The starting design was an antibody Fv set against a MerR-type helix-turn-helix domain protein from an unclassified Candidatus Omnitrophota bacterium.

Target: MATSSRLYGSIEAAKEIGISLRQLYHWVDSLRVVTPKRYPYGMRKFRRFTEKDILTLRKMKEIVDWGYTLTAAVNMLKEQQSTSDGTANHE

Starting Fv: VH: EVQLVESGGGLVKPGGSLRLSCAASGFTFSRYPMNWVRQAPGKGLEWVGRILPKSFNYPTDYAAPVKGRFTISRDDSKNTLYLQMNSLKSEDTAVYYCTTRETYYRDGPLTEYWGQGTLVTVSS VL: QSVLTQPPSVSGAPGQRVTISCTGSSSNVIGGNSVYWYQQLPGTAPKLIIYGNSNRESGVPDRFSASKSGPSASLAITGLQAEDEADYYCQSATDTGGAPIVFGTGTKVTVL

Backbone model:
């Protein structure tokens, strides 16, 4: 059937990326690789990750597996994102 | 089967230049970073530099002793990595290896490939 | 300037255990970065044996193990065998100036 954009919980996201849940929280909360919406519910926080968030985090994992530091990997992702959105500067 | 084959090594005088090549096959060359690592005779491993793939628009990084003298480039259409070495010094005498790390976005084997190396001798 | 220091040599009799330390000089650093270990048999290119601090590469016997604690990493070889005689290098990344790769000084393992 037609599918809408899927949202992932934290356990599901960690599995899709191939990292531990602890690594996911570090990458999101400390390194701010992506900023998923958070929904407090009682004493817990629930994160929802978009498909774009998952793809960004997968790229982060690939760069880290290449042997880059976490700091370098974050910077490389930010540079790649800022260059991919160029538009109105012709001529 | 993955292969990395370095070539272009030889004897050169101090101040001279040399260009090394690394021919790659058996994997999607254009997707991965490529590194040069050298080893002076009887000594340890020393990282020389790295070039990232097309998806990052080919940035390079160099170890301090070679920065400004060595240039890494790649030709993805030929699956070939290059190292241009200028202003060579006796300290650059080493076996030069090309290497890459094949990685996956899901849990799978991490595989690292090395060439056999090519010897560069810088001597008067 | 970034240095990962290893003992120049270690030795053991067949069947014994040897360990190889790898210690960062300061901000260059084992602490926050993944550590890799390489075996280089005489006359050959280096071979990756440990990735991501403690994961064995495919085909590496389980008598090879590695760990990391603070500024130091360690490779252990138990049940030492003649074919383990080789040079061993640790490798990590550095945060300094974005320089991505540092190898250790290397350790020769001798089987007595």
């Amino acid at each position: 059937m037609a599918t809408s954009s899927r949202l992932y919980g934290s356990i599901e996201a960690a599995k899709e990326i191939g990292i531990s849940l602890r690594q996911l929280y570090h990458w999101v909360d400390s390194l701010r690789v992506v900023t998923p919406k958070r929904y407090p519910y009682g004493m817990r926080k629930f994160r929802r990750f978009t498909e774009k968030d998952i793809l960004t985090l997968r790229k982060m994992k690939e760069i880290v597996d290449w042997g880059y530091t976490l700091t370098a990997a974050v910077n490389m992702l930010k540079e790649q994102q800022s260059t991919s959105d160029g538009t109105a500067n012709h001529e | 089967e993955v292969q990395l084959v370095e070539s272009g090594g030889g004897l050169v005088k101090p101040g001279g230049s040399l260009r090394l090549s690394c021919a790659a096959s058996g994997f999607t060359f254009s997707r991965y970073p490529m590194n040069w690592v050298r080893q002076a005779p009887g000594k340890g491993l020393e990282w020389v530099g790295r070039i990232l793939p097309k998806s990052f628009n080919y940035p390079t990084d160099y170890a301090a002793p070679v920065k400004g003298r060595f240039t890494i480039s790649r030709d993805d259409s030929k699956n070939t990595l290059y190292l241009q070495m200028n202003s060579l010094k006796s300290e650059d005498t080493a076996v030069y290896y090309c290497t890459t790390r094949e990685t996956y976005y899901r849990d799978g084997p991490l595989t690292e490939y090395w060439g056999q190396g090519t010897l560069v001798t810088v001597s008067s | 300037q970034s240095v990962l220091t290893q003992p120049p040599s270690v030795s053991g009799a067949p069947g014994q255990r040897v360990t190889i330390s790898c210690t960062g000089s300061s901000s260059n650093v084992i602490g926050g970065n993944s550590v890799y270990w390489y075996q280089q048999l005489p006359g050959t290119a280096p071979k990756l044996i440990i990735y991501g601090n403690s994961n064995r590469e495919s085909g590496v016997p389980d008598r090879f193990s590695a760990s990391k604690s603070g500024p130091s990493a360690s490779l252990a070889i138990t049940g030492l065998q003649a074919e383990d005689e080789a040079d061993y290098y640790c490798q990590s990344a550095t945060d300094t100036g974005g320089a991505p790769i540092v190898f250790g000084t290397g350790t020769k393992v001798t089987v007595l």

All structures and binding changes described here are computational predictions rather than observations. Numbering is sequential along each chain; H: and L: mark the heavy and light chains, and unprefixed residues belong to the target.

The heavy-chain loops surrounded helical Trp66 and reached Tyr68 in the adjoining loop. H:Arg31 and H:Arg106 formed salt bridges with Glu62 and Glu16, respectively, while the light chain lay along Gly67 to Thr69. Each trial was compared with the parent, the best design up to that point.

Trial 1 combined H:P109K, at a CDR-H3 proline without steady target contact, and L:N33G, at a CDR-L1 asparagine resting on Thr69. The variant ranked better and became the parent. H:Lys109 made no lasting contact, L:Gly33 only grazed Thr69, and L:Asp95 lost its hydrogen bond to that threonine, so the contacts did not explain the gain.

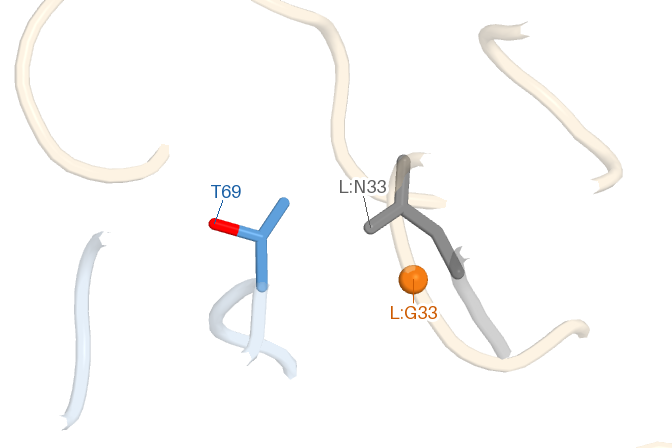
L:N33G beside Thr69, with the old side chain gray, the new one orange and the target's residues blue. Each close-up shows one of several predicted models, with close polar atoms joined by dashes; the description keeps to bonds found in a majority of the models.

Trial 2 made H:R31H, H:Y32W and H:F56N. In CDR-H1, the arginine paired with Glu62 and the tyrosine brushed Trp66; in CDR-H2, H:Phe56 lay against Ile63, Trp66, Met76 and Gln80. The predicted loss was large, and no reliable pose emerged. A small amide probably could not replace a ring on this mostly nonpolar patch, though the CDR-H1 mutations may have contributed.

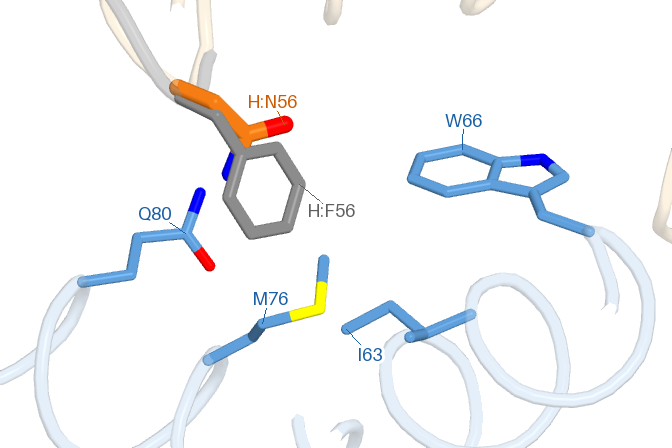
H:F56N laid onto the parent's pose, with Ile63, Trp66, Met76 and Gln80.

Trial 3 paired H:F56Q, at the same ring, with H:R50Y and L:G32W. H:Arg50 lay against Tyr68 and hydrogen-bonded to it, while L:Gly32 skimmed Thr69 and Leu70. This variant scored far below the parent and could not be placed with confidence. Losing the ring, losing the arginine's bond or crowding the target loop could each have been responsible.

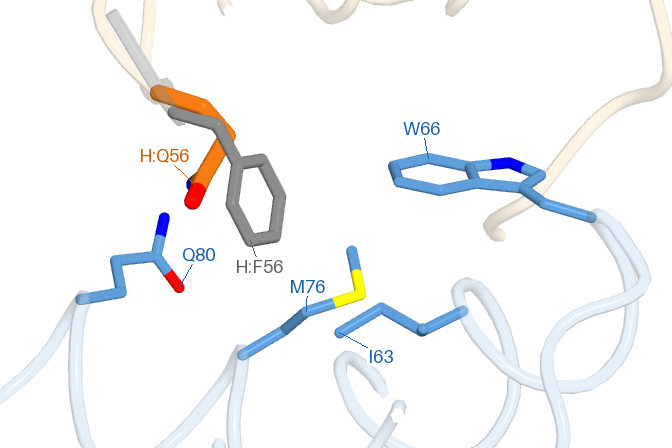
H:F56Q superimposed on the parent's pose, with Ile63, Trp66, Met76 and Gln80.

Trial 4 introduced H:F56Y, H:Y105F, L:G32D and L:A99N. Besides the ring and glycine just described, these replaced a CDR-H3 tyrosine that lay on Arg58 and Glu62, hydrogen-bonding to the latter, and a CDR-L3 alanine against Tyr68. The result was a predicted gain, and all were carried forward. H:Tyr56 stayed on Ile63 and Trp66 and added a hydrogen bond to Gln80. H:Phe105 spread across Ile17, Arg58, Lys61 and Glu62, whose hydrocarbon portions can suit a ring. L:Asn99 had no steady partner, but L:Asp32 hydrogen-bonded to the backbone of Leu70 and Thr71 and to the Thr71 side chain. A carboxylate suits the exposed amides at a helix's start, although no mutation could be credited alone.

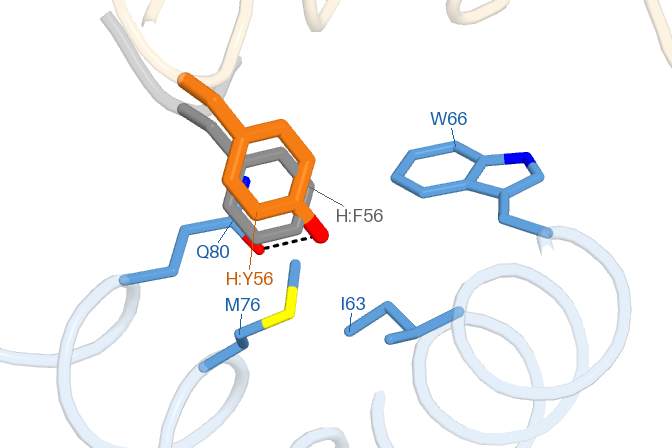
H:F56Y among Ile63, Trp66, Met76 and Gln80.

Trial 5 altered those new contacts with H:F105N and L:D32W, and added L:D95S at an aspartate lightly touching Thr69, Thr71 and Ala72. It ranked worse. The Fv took a different pose, with H:Asn105 just reaching Gln80 and the new light-chain residues near Gly18. Removing the ring and the carboxylate together probably cost the original pose its anchors.

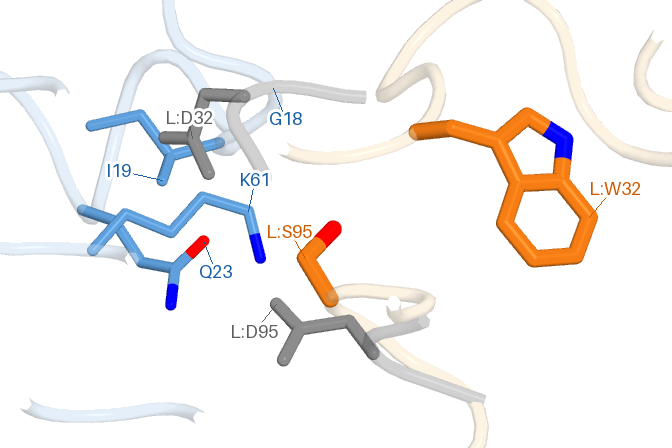
L:D32W and L:D95S near Gly18, Ile19, Gln23 and Lys61, with the old binder laid onto the new pose.

In trial 6, H:Y56L and H:F105I put aliphatic side chains in place of the rings on Trp66 and beside Arg58. A large predicted loss followed, with no dependable pose. Hydrophobicity alone seemed insufficient at one or both sites.

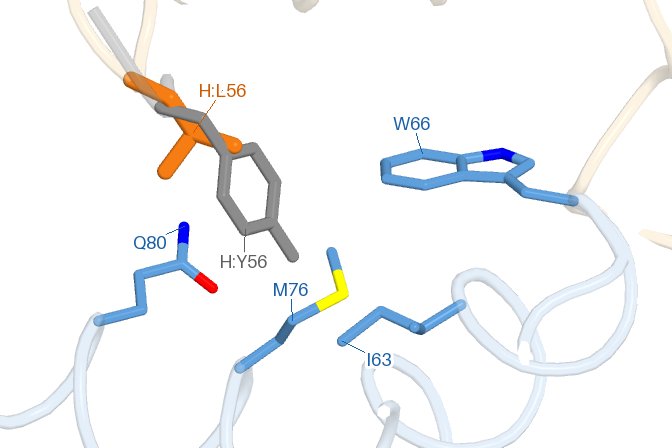
H:Y56L overlaid on the parent's pose, with Ile63, Trp66, Met76 and Gln80.

Trial 7 comprised H:P53I, H:T103I and L:Y36D. The proline rested on Trp66, the threonine on Asp65, and the tyrosine on Gly67, with a hydrogen bond to the Val64 backbone. The design ranked far worse, and its placement was uncertain. Contacts at the center of the site had been changed together, so the cause could not be singled out.

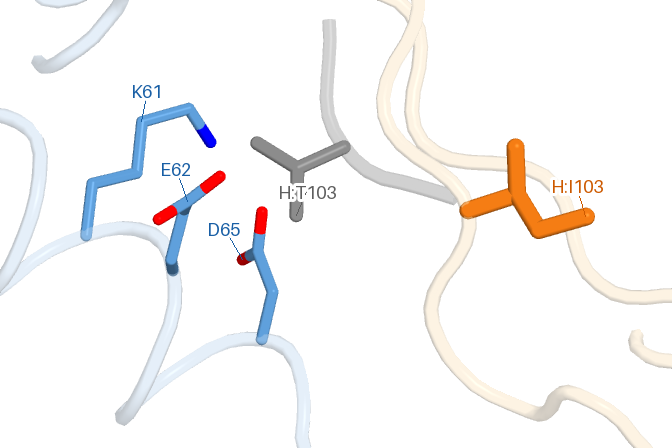
H:T103I laid onto the parent's pose, with Lys61, Glu62 and Asp65.

Trial 8 removed the hydroxyl bonded to Gln80 through H:Y56F, alongside L:S34E, at a serine grazing Val64, and L:N99E, at a residue without steady contact. It scored about level with the parent, which was retained. H:Phe56 covered the same patch plus Lys59 and Met76, suggesting that the ring mattered more than its hydroxyl. L:Glu34 met Val64 but approached the like charge of Asp65, and L:Glu99 found no partner.

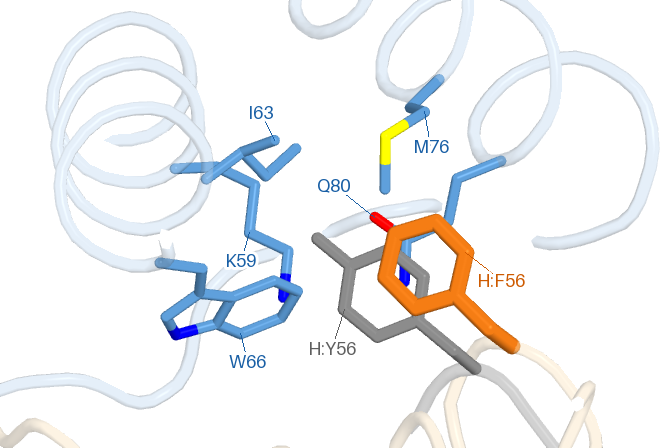
H:Y56F with Lys59, Ile63, Trp66, Met76 and Gln80.

Trial 9 applied H:Y56A and H:F105R to the rings facing Trp66 and Arg58. The variant fell far below the parent and yielded no trustworthy pose. Alanine presumably left the nonpolar patch uncovered, while arginine would have brought positive charge toward Arg58 and Lys61.

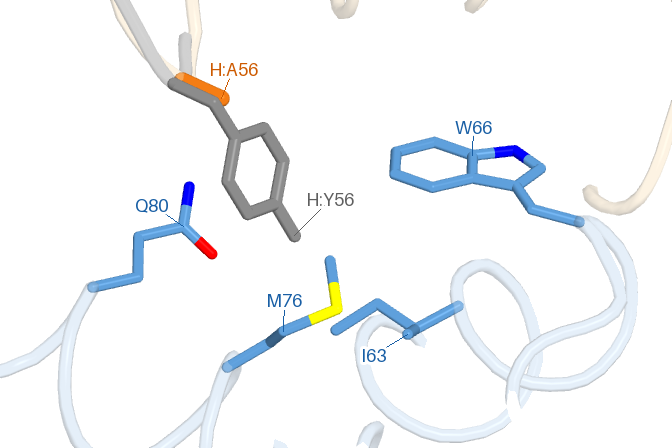
H:Y56A superimposed on the parent's pose, with Ile63, Trp66, Met76 and Gln80.

Trial 10 changed CDR-H3 with H:T103Y, at the threonine on Asp65, and H:F105L, at the ring spanning Ile17 to Glu62. It ranked worse. H:Tyr103 still met Asp65, but H:Leu105 made no steady contact, and H:Arg101 lost its bond to the Asp65 backbone. Leucine may have lacked the necessary reach, or the bulkier tyrosine may have displaced the loop.

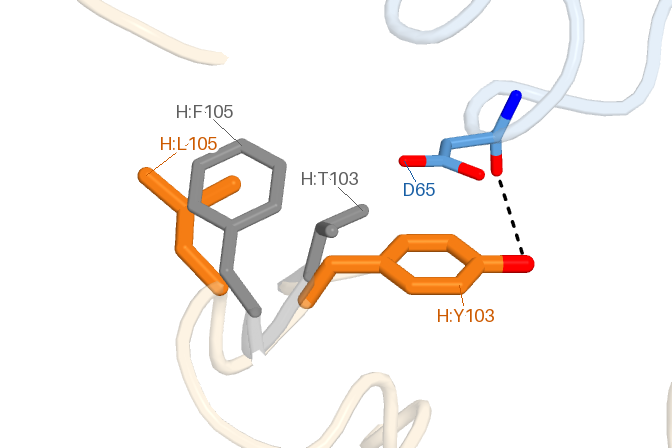
H:T103Y and H:F105L with Asp65, the old binder laid onto the new pose.

Trial 11 combined H:L52V, H:P53Y, H:R106H and H:G108W. The leucine and proline lay on Trp66, the arginine paired with Glu16, and the glycine skimmed Gly18 and Lys61. The predicted loss was large. The pose shifted: H:Tyr53 bonded to Glu79 and H:Trp108 met Lys52, but H:Val52 only brushed Tyr68 and H:His106 was unengaged. These new contacts apparently could not replace the salt bridge and the lost hold on Asp65 and Trp66.

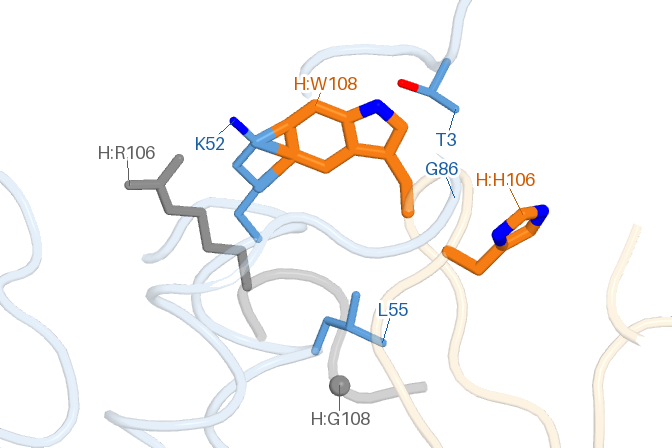
H:G108W and H:R106H with Thr3, Lys52, Leu55 and Gly86, the old binder laid onto the new pose.

Trial 12 made H:E102K, at a CDR-H3 glutamate with no steady contact, and L:D95E, at the aspartate near Thr69. It scored above the parent and replaced it. The longer L:Glu95 settled on Thr69, while H:Lys102 stayed free. Reversing that charge may have suited nearby Glu62 and Asp65, but the explanation was uncertain, since contacts with Ile63, Trp66 and Gly67 were lost elsewhere.

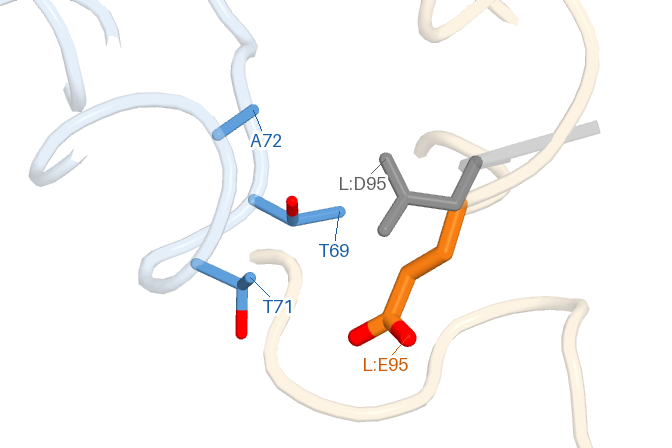
L:D95E beside Thr69, Thr71 and Ala72.

Trial 13 joined H:R31K, at an arginine now lacking steady contact, to the reversions H:F105Y, L:D32G and L:N99A. The phenylalanine and aspartate still held their trial 4 contacts, and the asparagine now touched Tyr68 and bonded to the Thr69 backbone. The combination ranked worse. H:Lys31 grazed Trp66, H:Tyr105 rested only on Arg58, L:Gly32 made just a backbone bond with Leu70, and L:Ala99 kept only Tyr68. Narrower packing and lost hydrogen bonds probably both contributed.

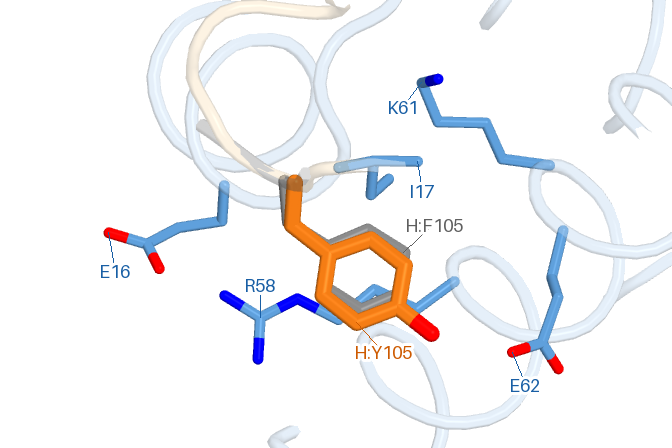
H:F105Y with Glu16, Ile17, Arg58, Lys61 and Glu62.

Trial 14 introduced L:G33Q and L:T94K at positions lightly touching Thr69. The outcome was a predicted loss. L:Gln33 pressed against Thr69 and L:Lys94 still only brushed it, while L:Asp32 lost its bonds to the Leu70 and Thr71 backbone. Added bulk may have pushed the aspartate out of place.

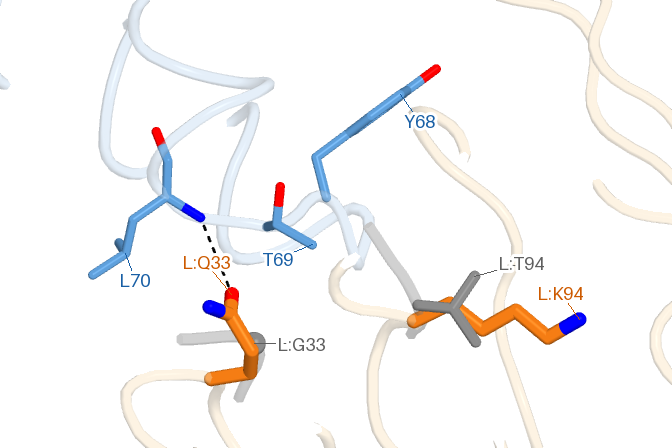
L:G33Q and L:T94K near Tyr68, Thr69 and Leu70.

Trial 15 made H:P33I, at a CDR-H1 proline on Trp66, with L:S34N and L:T94I, at residues grazing Val64 and Thr69, respectively. It ranked better and was kept. H:Ile33 remained on Trp66, L:Asn34 stayed marginal, and L:Ile94 had no steady contact. L:Asn99 gained packing on Thr69 as L:Glu95 lost it. Isoleucine may have fitted the indole more closely, though the contacts gave no clear explanation.

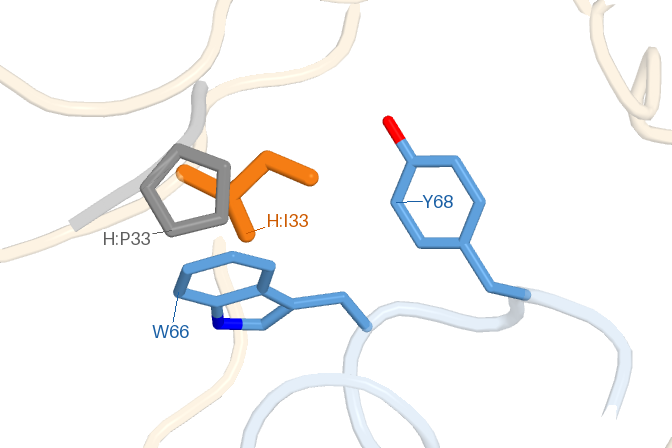
H:P33I beside Trp66 and Tyr68.

This variant, carrying the mutations of trials 1, 4, 12 and 15, was the best overall. It ranked far above the start, with a confidently predicted interface.

Final Fv: VH: EVQLVESGGGLVKPGGSLRLSCAASGFTFSRYIMNWVRQAPGKGLEWVGRILPKSYNYPTDYAAPVKGRFTISRDDSKNTLYLQMNSLKSEDTAVYYCTTRKTYFRDGKLTEYWGQGTLVTVSS VL: QSVLTQPPSVSGAPGQRVTISCTGSSSNVIGDGNVYWYQQLPGTAPKLIIYGNSNRESGVPDRFSASKSGPSASLAITGLQAEDEADYYCQSAIETGGNPIVFGTGTKVTVL

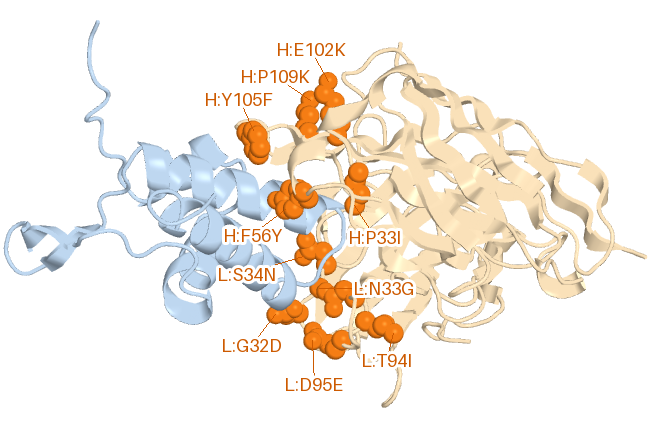
The final complex, with the target pale blue, the binder pale orange and side chains that differ from the start as orange spheres.

For this target, the predictions favored a nonpolar enclosure of Trp66, formed by H:Ile33, H:Leu52, H:Pro53 and an aromatic ring at H:56, either tyrosine or phenylalanine. They favored phenylalanine at H:105 against Ile17, Arg58 and Lys61, and aspartate at L:32 bonded to Leu70 and Thr71, with glycine beside it. Polar partners completed the site: H:Arg106 for Glu16, H:Arg101 and H:Thr103 for Asp65, H:Arg50 for Tyr68, L:Tyr36 for the Val64 backbone and L:Asn99 for Thr69. The changes to avoid were nonaromatic residues at H:56 or H:105 and bulky ones at L:32 or L:33, although each was tested only alongside other mutations.